Designing a minibinder against an E3 ubiquitin-protein ligase

The target is an E3 ubiquitin-protein ligase from Clupeocephala, possibly one domain of it.

Target sequence: MRKLLEEDGPRSPQKAEASTKTGASGDSKDDLCPICLDRLIKKKQLKCKHTFCDECLQASVQHTGPMCPVCKDVFGVMEGDQPDGVMTWINSSSFLPGFSGCGSIMITYTFPNGKQTKKHPNPGQPYQGTTRTAYLPDNEEGQEVLKLLKKAFDQKMTFTIGTSRTSGLDNQVIWNDISHKTSKTGGPQSFGYPDPSYLSKVKEDLKAKGIE

Starting minibinder: QSAAEDDAEDRRRRRQVQEAARRLRAAGIQLSDEDEDQLAIELMTPDEKRRLRQRQWRRYNRYYIYIYLV

Structure prediction before any mutation:
């Protein structure tokens, strides 16, 4: 795909030469691909209305995922490499610090041992499963986050297979990049409650992954 | 985005997490292995999270790439 090698090519019928006014030519440039800066070829328009050459968009998705190269709007399903597992939850009447007006939700993630596939770091090698728990308040915002975490889990984005950050052991099921509160108490330093910013922060992180 | 650069970033972040965990333990905070995973997540910048997602995506890339266009 050529990049800016054609000066006033066939796509510029009414360039600024028809008018010498400052800024008069801004709207005609919407016909160029923002990636290669050349004429749109087999153009593809995203829901955010940004438009690209088909091949330029495919190369961008290959590198960075199904998001707009200009505005980062996610237009496809992002999937991770999480192995097969189960996500369940139970409700409790006990409250979390900072949320005394409601009960709590205990989420349980369970991963059996298994074998790595081509999308994992060491294909064909076994991996160690795990069981993890996390906590949300049982209120309107907590239920909203629960639904988003379920979507993230179903899109295989909550866990990954890698090297434990603490033990250095390879081939472990580990937390990916979505923050969880794994303690009921102890505040942010203990990854628990109270933490007034947690629910809003985790929602922002999930939105950046196209989960909303 | 080379494998060597990914490995170097992983080692740097592991050292960063280990140092942060050491400071928290010195301050009297009890950390499980699971807590250190959450610490690692909280220490990542938005750019680091995005690079991690891009790396995972490239590894995953085969038959799922053209699903985004449907």
């Amino acid at each position: 795909m050529r990049k800016l090698l054609e000066e006033d090519g066939p796509r510029s019928p009414q360039k600024a030469e028809a008018s010498t006014k400052t800024g008069a030519s801004g709207d005609s440039k919407d016909d160029l691909c923002p990636i290669c800066l050349d004429r749109l070829i087999k153009k593809k328009q995203l829901k955010c209305k940004h438009t690209f050459c088909d091949e330029c968009l495919q190369a961008s998705v290959q590198h960075t995922g199904p998001m707009c190269p200009v505005c980062k709007d996610v237009f496809g399903v992002m999937e991770g490499d999480q192995p097969d597992g189960v996500m369940t939850w139970i409700n409790s009447s006990s409250f979390l610090p900072g949320f005394s007006g409601c009960g709590s939700i205990m989420i349980t993630y369970t991963f059996p041992n298994g074998k790595q596939t081509k999308k994992h770091p060491n294909p064909g090698q076994p991996y160690q499963g795990t069981t993890r728990t996390a906590y949300l308040p049982d209120n309107e915002e907590g239920q909203e986050v629960l639904k988003l975490l379920k979507k993230a889990f179903d899109q295989k984005m909550t866990f990954t297979i890698g090297t434990s950050r603490t033990s250095g052991l390879d081939n472990q099921v580990i937390w990916n990049d979505i923050s969880h509160k794994t303690s009921k108490t102890g505040g942010p330093q203990s990854f628990g409650y109270p933490d007034p910013s947690y629910l809003s922060k985790v929602k922002e992180d999930l939105k950046a992954k196209g989960i909303e | 985005q080379s494998a060597a650069e990914d490995d170097a970033e992983d080692r740097r972040r592991r050292r960063q997490v280990q140092e942060a965990a050491r400071r928290l333990r010195a301050a009297g905070i009890q950390l499980s292995d699971e807590d250190e995973d959450q610490l690692a997540i909280e220490l990542m910048t938005p750019d680091e999270k995005r690079r991690l997602r891009q790396r995972q995506w490239r590894r995953y890339n085969r038959y799922y790439i053209y699903i985004y266009l449907v």

All structures and binding changes described here are computed predictions, not laboratory measurements.

1. What does reversing a charge in the binder's second helix with E34K do? It is predicted to weaken binding relative to the starting design, our initial reference. The glutamate lies against target R132 and T182, while the lysine touches only R132, where like charges plausibly repel. Binder Y60 also loses its hydrogen bond to target E79. The swap is dropped.

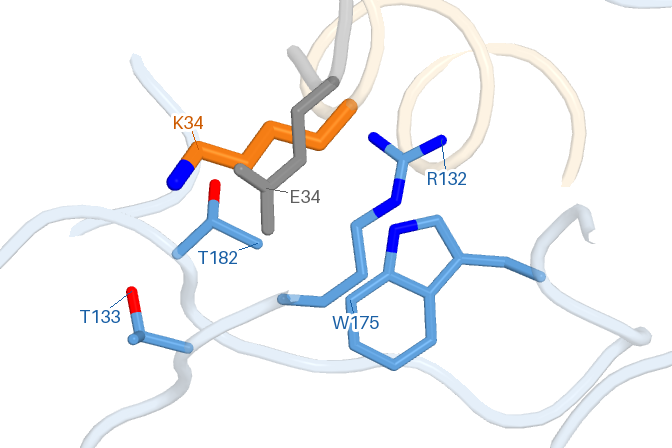
E34K near target R132, W175 and T182, with the old side chain in gray, the new one in orange and target residues in blue. The close-ups each come from a single predicted structure, whose polar contacts are dashed; some don't hold up in repeat predictions, and the text doesn't count them.

2. Does R14H, in the first helix, make a difference? Predicted binding stays about the same. The arginine has no consistent partner, whereas the histidine rests against target R165 and hydrogen-bonds to its backbone. A new contact does not guarantee a gain, and the reference keeps R14.

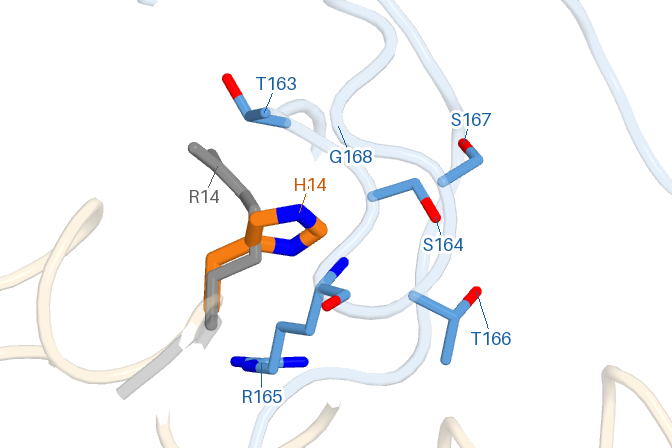
R14H beside the target stretch from T163 to G168.

3. How does an aromatic ring fare in the second helix, with Q38Y? It is predicted to destabilize the complex severely. Binder Q38 hydrogen-bonds to the backbone of target H180 and nestles among H180, T182 and F191. The variant cannot be placed reliably on the target, so crowding by the larger ring is only a possible explanation. Q38 stays.

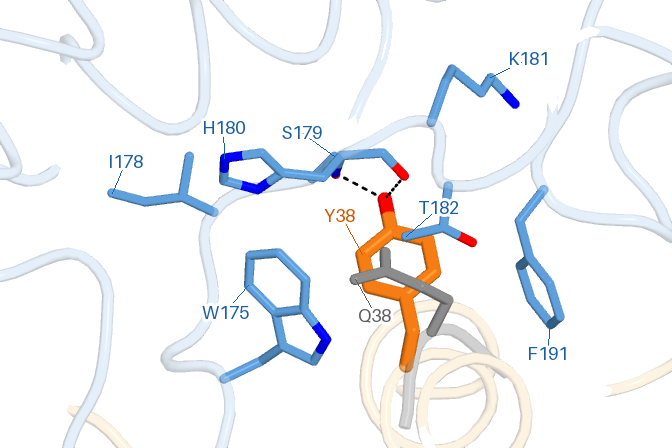
Q38Y among target W175, H180, T182 and F191.

4. What about a small polar residue at the same position, Q38S? This too is expected to hurt badly, and the binder's placement is again uncertain. Serine is probably too short to reach the backbone of target H180 or fill the space beside T182 and F191. The starting design remains the reference.

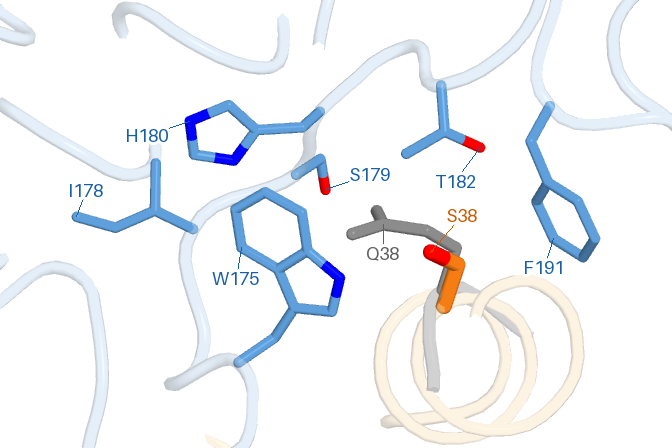
Q38S with target S179, H180, T182 and F191.

5. What follows from lengthening an acidic side chain in the second helix with D37E? The swap is predicted to improve binding. Both residues lean on target W175, but glutamate adds a salt bridge to target R132, presumably because its extra methylene brings the charge within reach. Binder E34 and I41 also gain contacts with W175, and binder R14 meets target R165, although I41 leaves target N176. This variant becomes the reference.

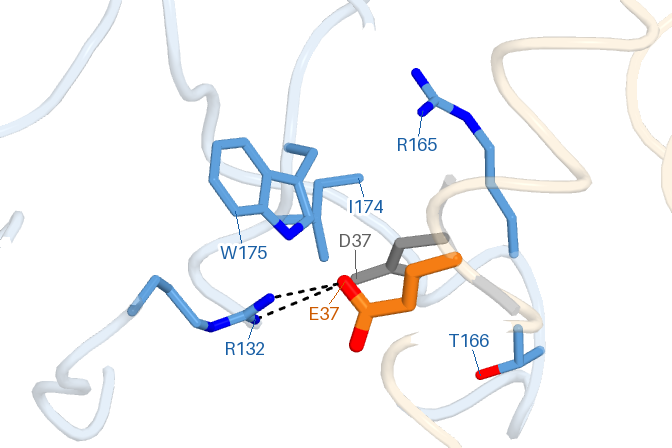
D37E alongside target R132, I174 and W175.

6. In the third helix, how does trading a charge for a ring with R53Y play out? It is predicted to stabilize the complex. The arginine bonds to the backbone of target M157 and forms a salt bridge with target D177, but sits near the like charge of target K209. Tyrosine settles against target M67, M78 and M157 and hydrogen-bonds to the backbone of target E79. Flexible, sulfur-bearing methionines accommodate aromatic rings well, and that fit, with less repulsion, may outweigh the lost salt bridge. R53Y is carried forward.

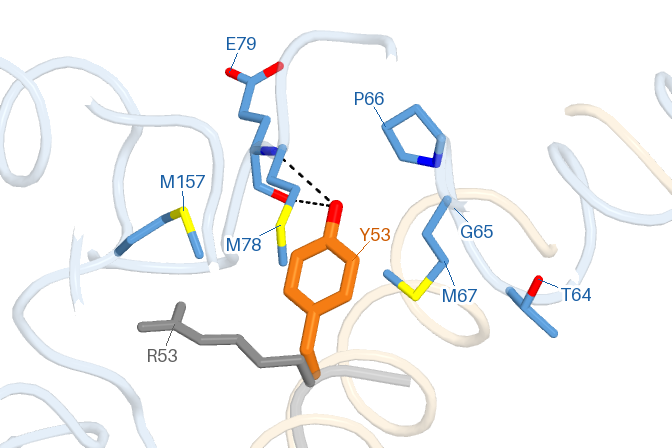
R53Y amid target M67, M78, E79 and M157.

7. What happens when the second and third helices change together, in D35S/Y60Q? The pair is predicted to strengthen binding. At binder position 35, contact with target F191 gives way to a hydrogen bond to the backbone of target S190. At position 60, glutamine keeps tyrosine's contact with target K119, adds target D81 and bonds to the backbone of target E79. These gains may offset polar contacts lost by binder E34 and Y53, but neither swap can be credited alone. Both join the reference.

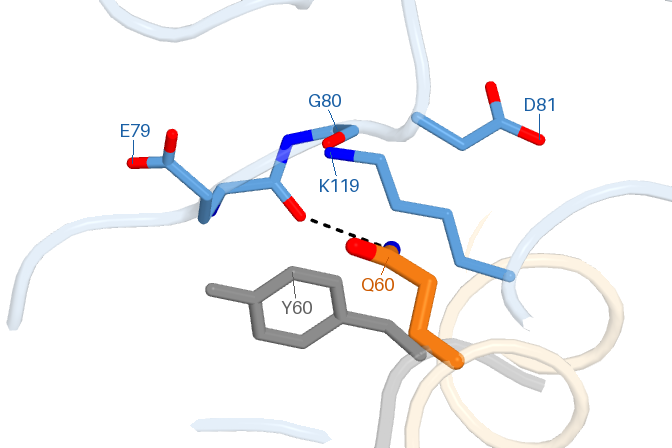
Y60Q next to target E79, G80, D81 and K119.

8. Does side-chain branching matter in the loop after the first helix, with I29L? The swap is predicted to be harmless, with no clear benefit. Either isomer touches target Q189, suggesting some tolerance of shape, while binder M44 trades target R165 for D177. The reference retains I29.

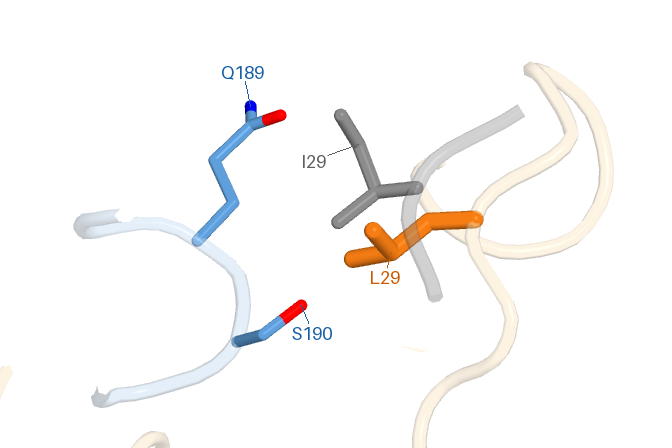
I29L by target Q189 and S190.

9. What comes of placing asparagine in both the second helix and the tail, with L39N/Y68N? The variant is predicted to impair binding greatly and is discarded. Binder position 39 still touches target F191, while position 68 has no lasting contact before or after. Binder E34 gains contacts and R14 loses some. A polar amide is probably a poorer partner than leucine for a phenyl ring, though the tail swap may also contribute.

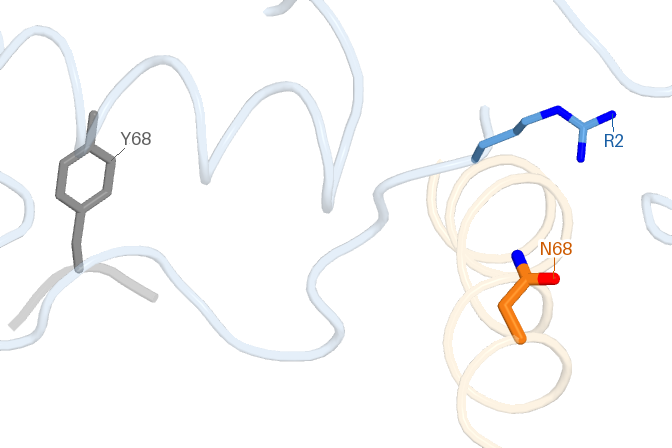
Y68N near target R2, with the old binder laid onto the new pose.

10. And if that leucine alone becomes aromatic, in L39Y? Binding is predicted to weaken sharply, so L39 stays. Tyrosine also meets target F191, but binder E36 loses target T166 and binder M44 loses target R165. The bulkier ring may disturb how the helix sits, which suggests that touching F191 is not enough without a suitable shape.

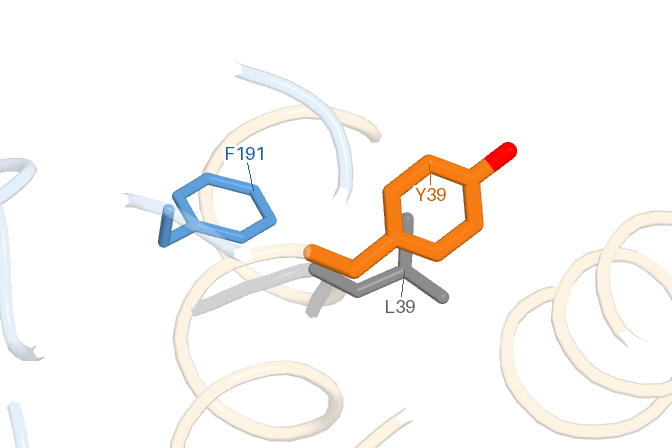
L39Y beside target F191.

11. How does the first helix respond to R14N? Little change in binding is expected. In the current reference, the arginine lies along target R165, T166 and G168; asparagine instead hydrogen-bonds to R165, and the binder shifts. Binder E37 gains contacts with target I174 and the W175 backbone, while binder S35, I41 and M44 give some up. These changes may roughly cancel, and the swap is not kept.

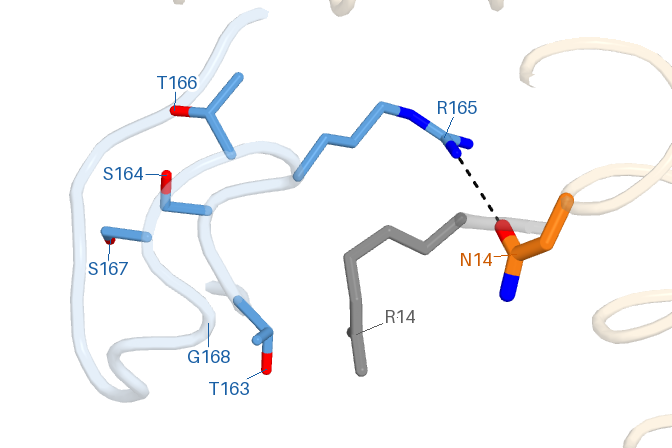
R14N along target R165, T166, S167 and G168.

12. What does a compact polar ring do in the second helix, with Q38H? It is predicted to be harmful. Histidine preserves the bond to the backbone of target H180 and the contact with F191, exchanging target T182 for W175 and S179. Elsewhere, binder E34 and E42 gain polar contacts, but binder S35 loses its bond to target S190 and binder R14 loses contacts too. This mixed picture offers no clear cause, though glutamine's length and flexibility may suit the site better than tyrosine, serine or histidine. Q38 is retained.

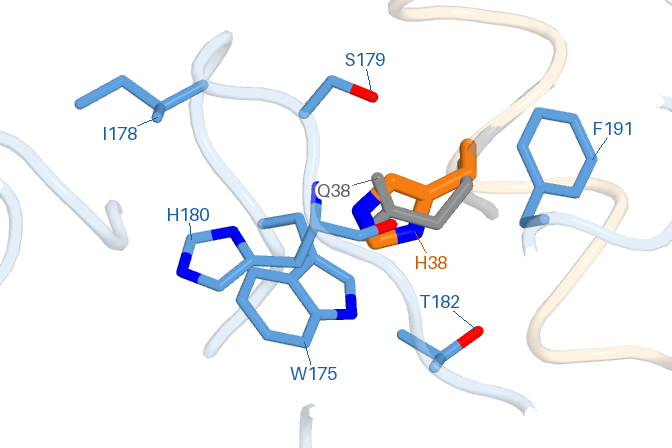
Q38H surrounded by target W175, S179, H180, T182 and F191.

13. What is the effect of exchanging isomers in the second helix, with I41L? It is predicted to destabilize the complex markedly. Isoleucine fits against target W175, D177, I178 and S179, whereas leucine reaches only N176 and D177. Binder M44, K49 and Y53 also lose contacts, although W57 and R59 gain some. Since the isomers are similarly hydrophobic, isoleucine's branch close to the backbone probably supplies the shape this site needs. The reference is unchanged.

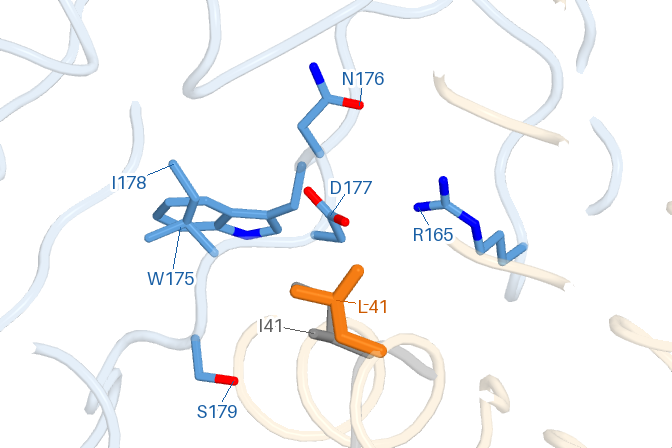
I41L with target R165 and the stretch from W175 to S179.

14. Does I67Y in the binder's tail alter anything? Predicted binding is essentially unchanged. Isoleucine has no regular partner, while tyrosine touches R2 near the target's amino terminus. A contact between two potentially mobile chain ends may be worth little, and the swap is left out.

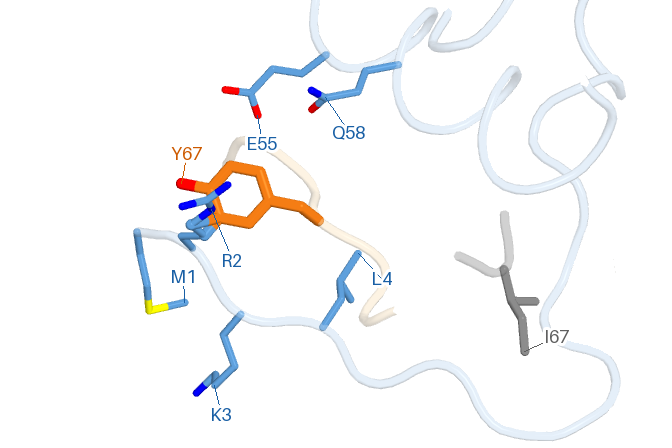
I67Y near target R2, E55 and Q58, with the old binder laid onto the new pose.

15. What about Q30T, in the loop before the second helix? It is predicted to be neutral. Both residues hydrogen-bond to target S190 through their own backbone, which probably explains why this side-chain change matters so little. The reference keeps Q30.

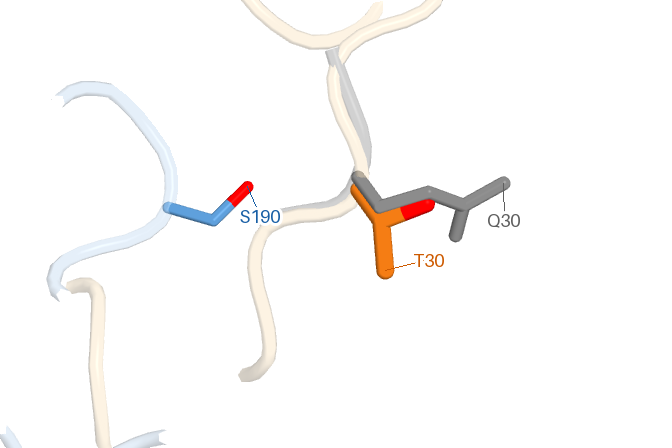
Q30T next to target S190.

16. How does removing a ring just past the third helix, with Y63S, turn out? It is expected neither to help nor to hurt. Tyrosine only grazes target K118 and serine makes no persistent contact, so there seems to be little to lose. The swap is not adopted.

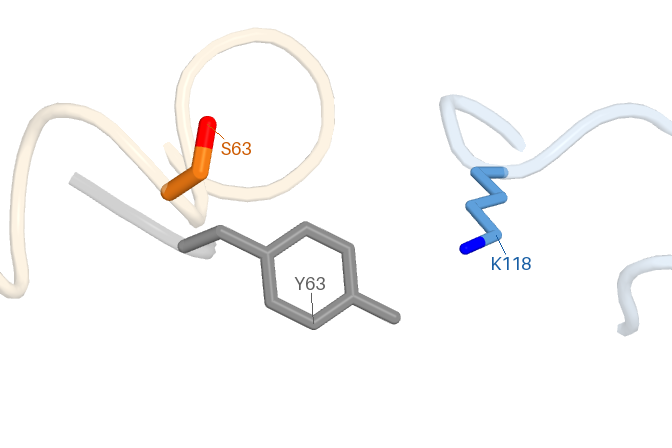
Y63S near target K118.

The best design overall is variant 7, carrying D35S/D37E/R53Y/Y60Q. It is predicted to bind far better than the start, with a confidently modelled interface.

Final sequence: QSAAEDDAEDRRRRRQVQEAARRLRAAGIQLSDESEEQLAIELMTPDEKRRLYQRQWRRQNRYYIYIYLV

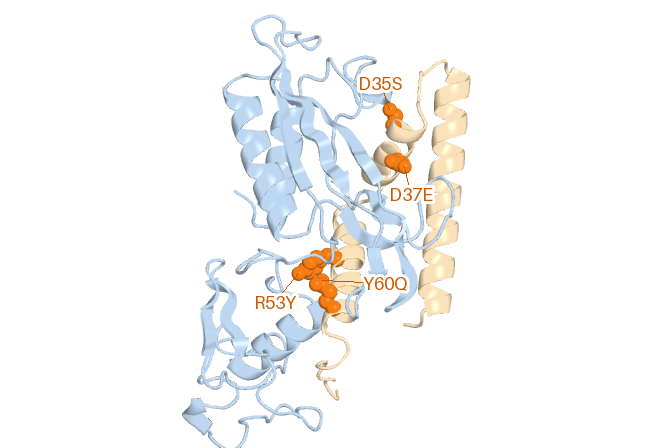
The final complex, with the target in pale blue, the binder in pale orange and the side chains changed by D35S/D37E/R53Y/Y60Q as orange spheres.

For this target, the predictions favor a second helix fitted closely to the surface around target W175, H180 and F191. On the binder, that means glutamine at 38 to reach the H180 backbone, leucine at 39 against F191, beta-branched isoleucine at 41, and glutamate at 37 to pair with target R132. In the third helix, they favor tyrosine at 53 against the target's methionines. Serine at 35 and glutamine at 60, both bonding to the target backbone, are favored as a pair.

Binder positions 14, 29, 30, 63 and 67 appear tolerant of the swaps tried. The predictions argue against lysine at 34 beside target R132, and above all against changing the size or shape of binder Q38, L39 and I41, where even moving a methyl branch can be costly.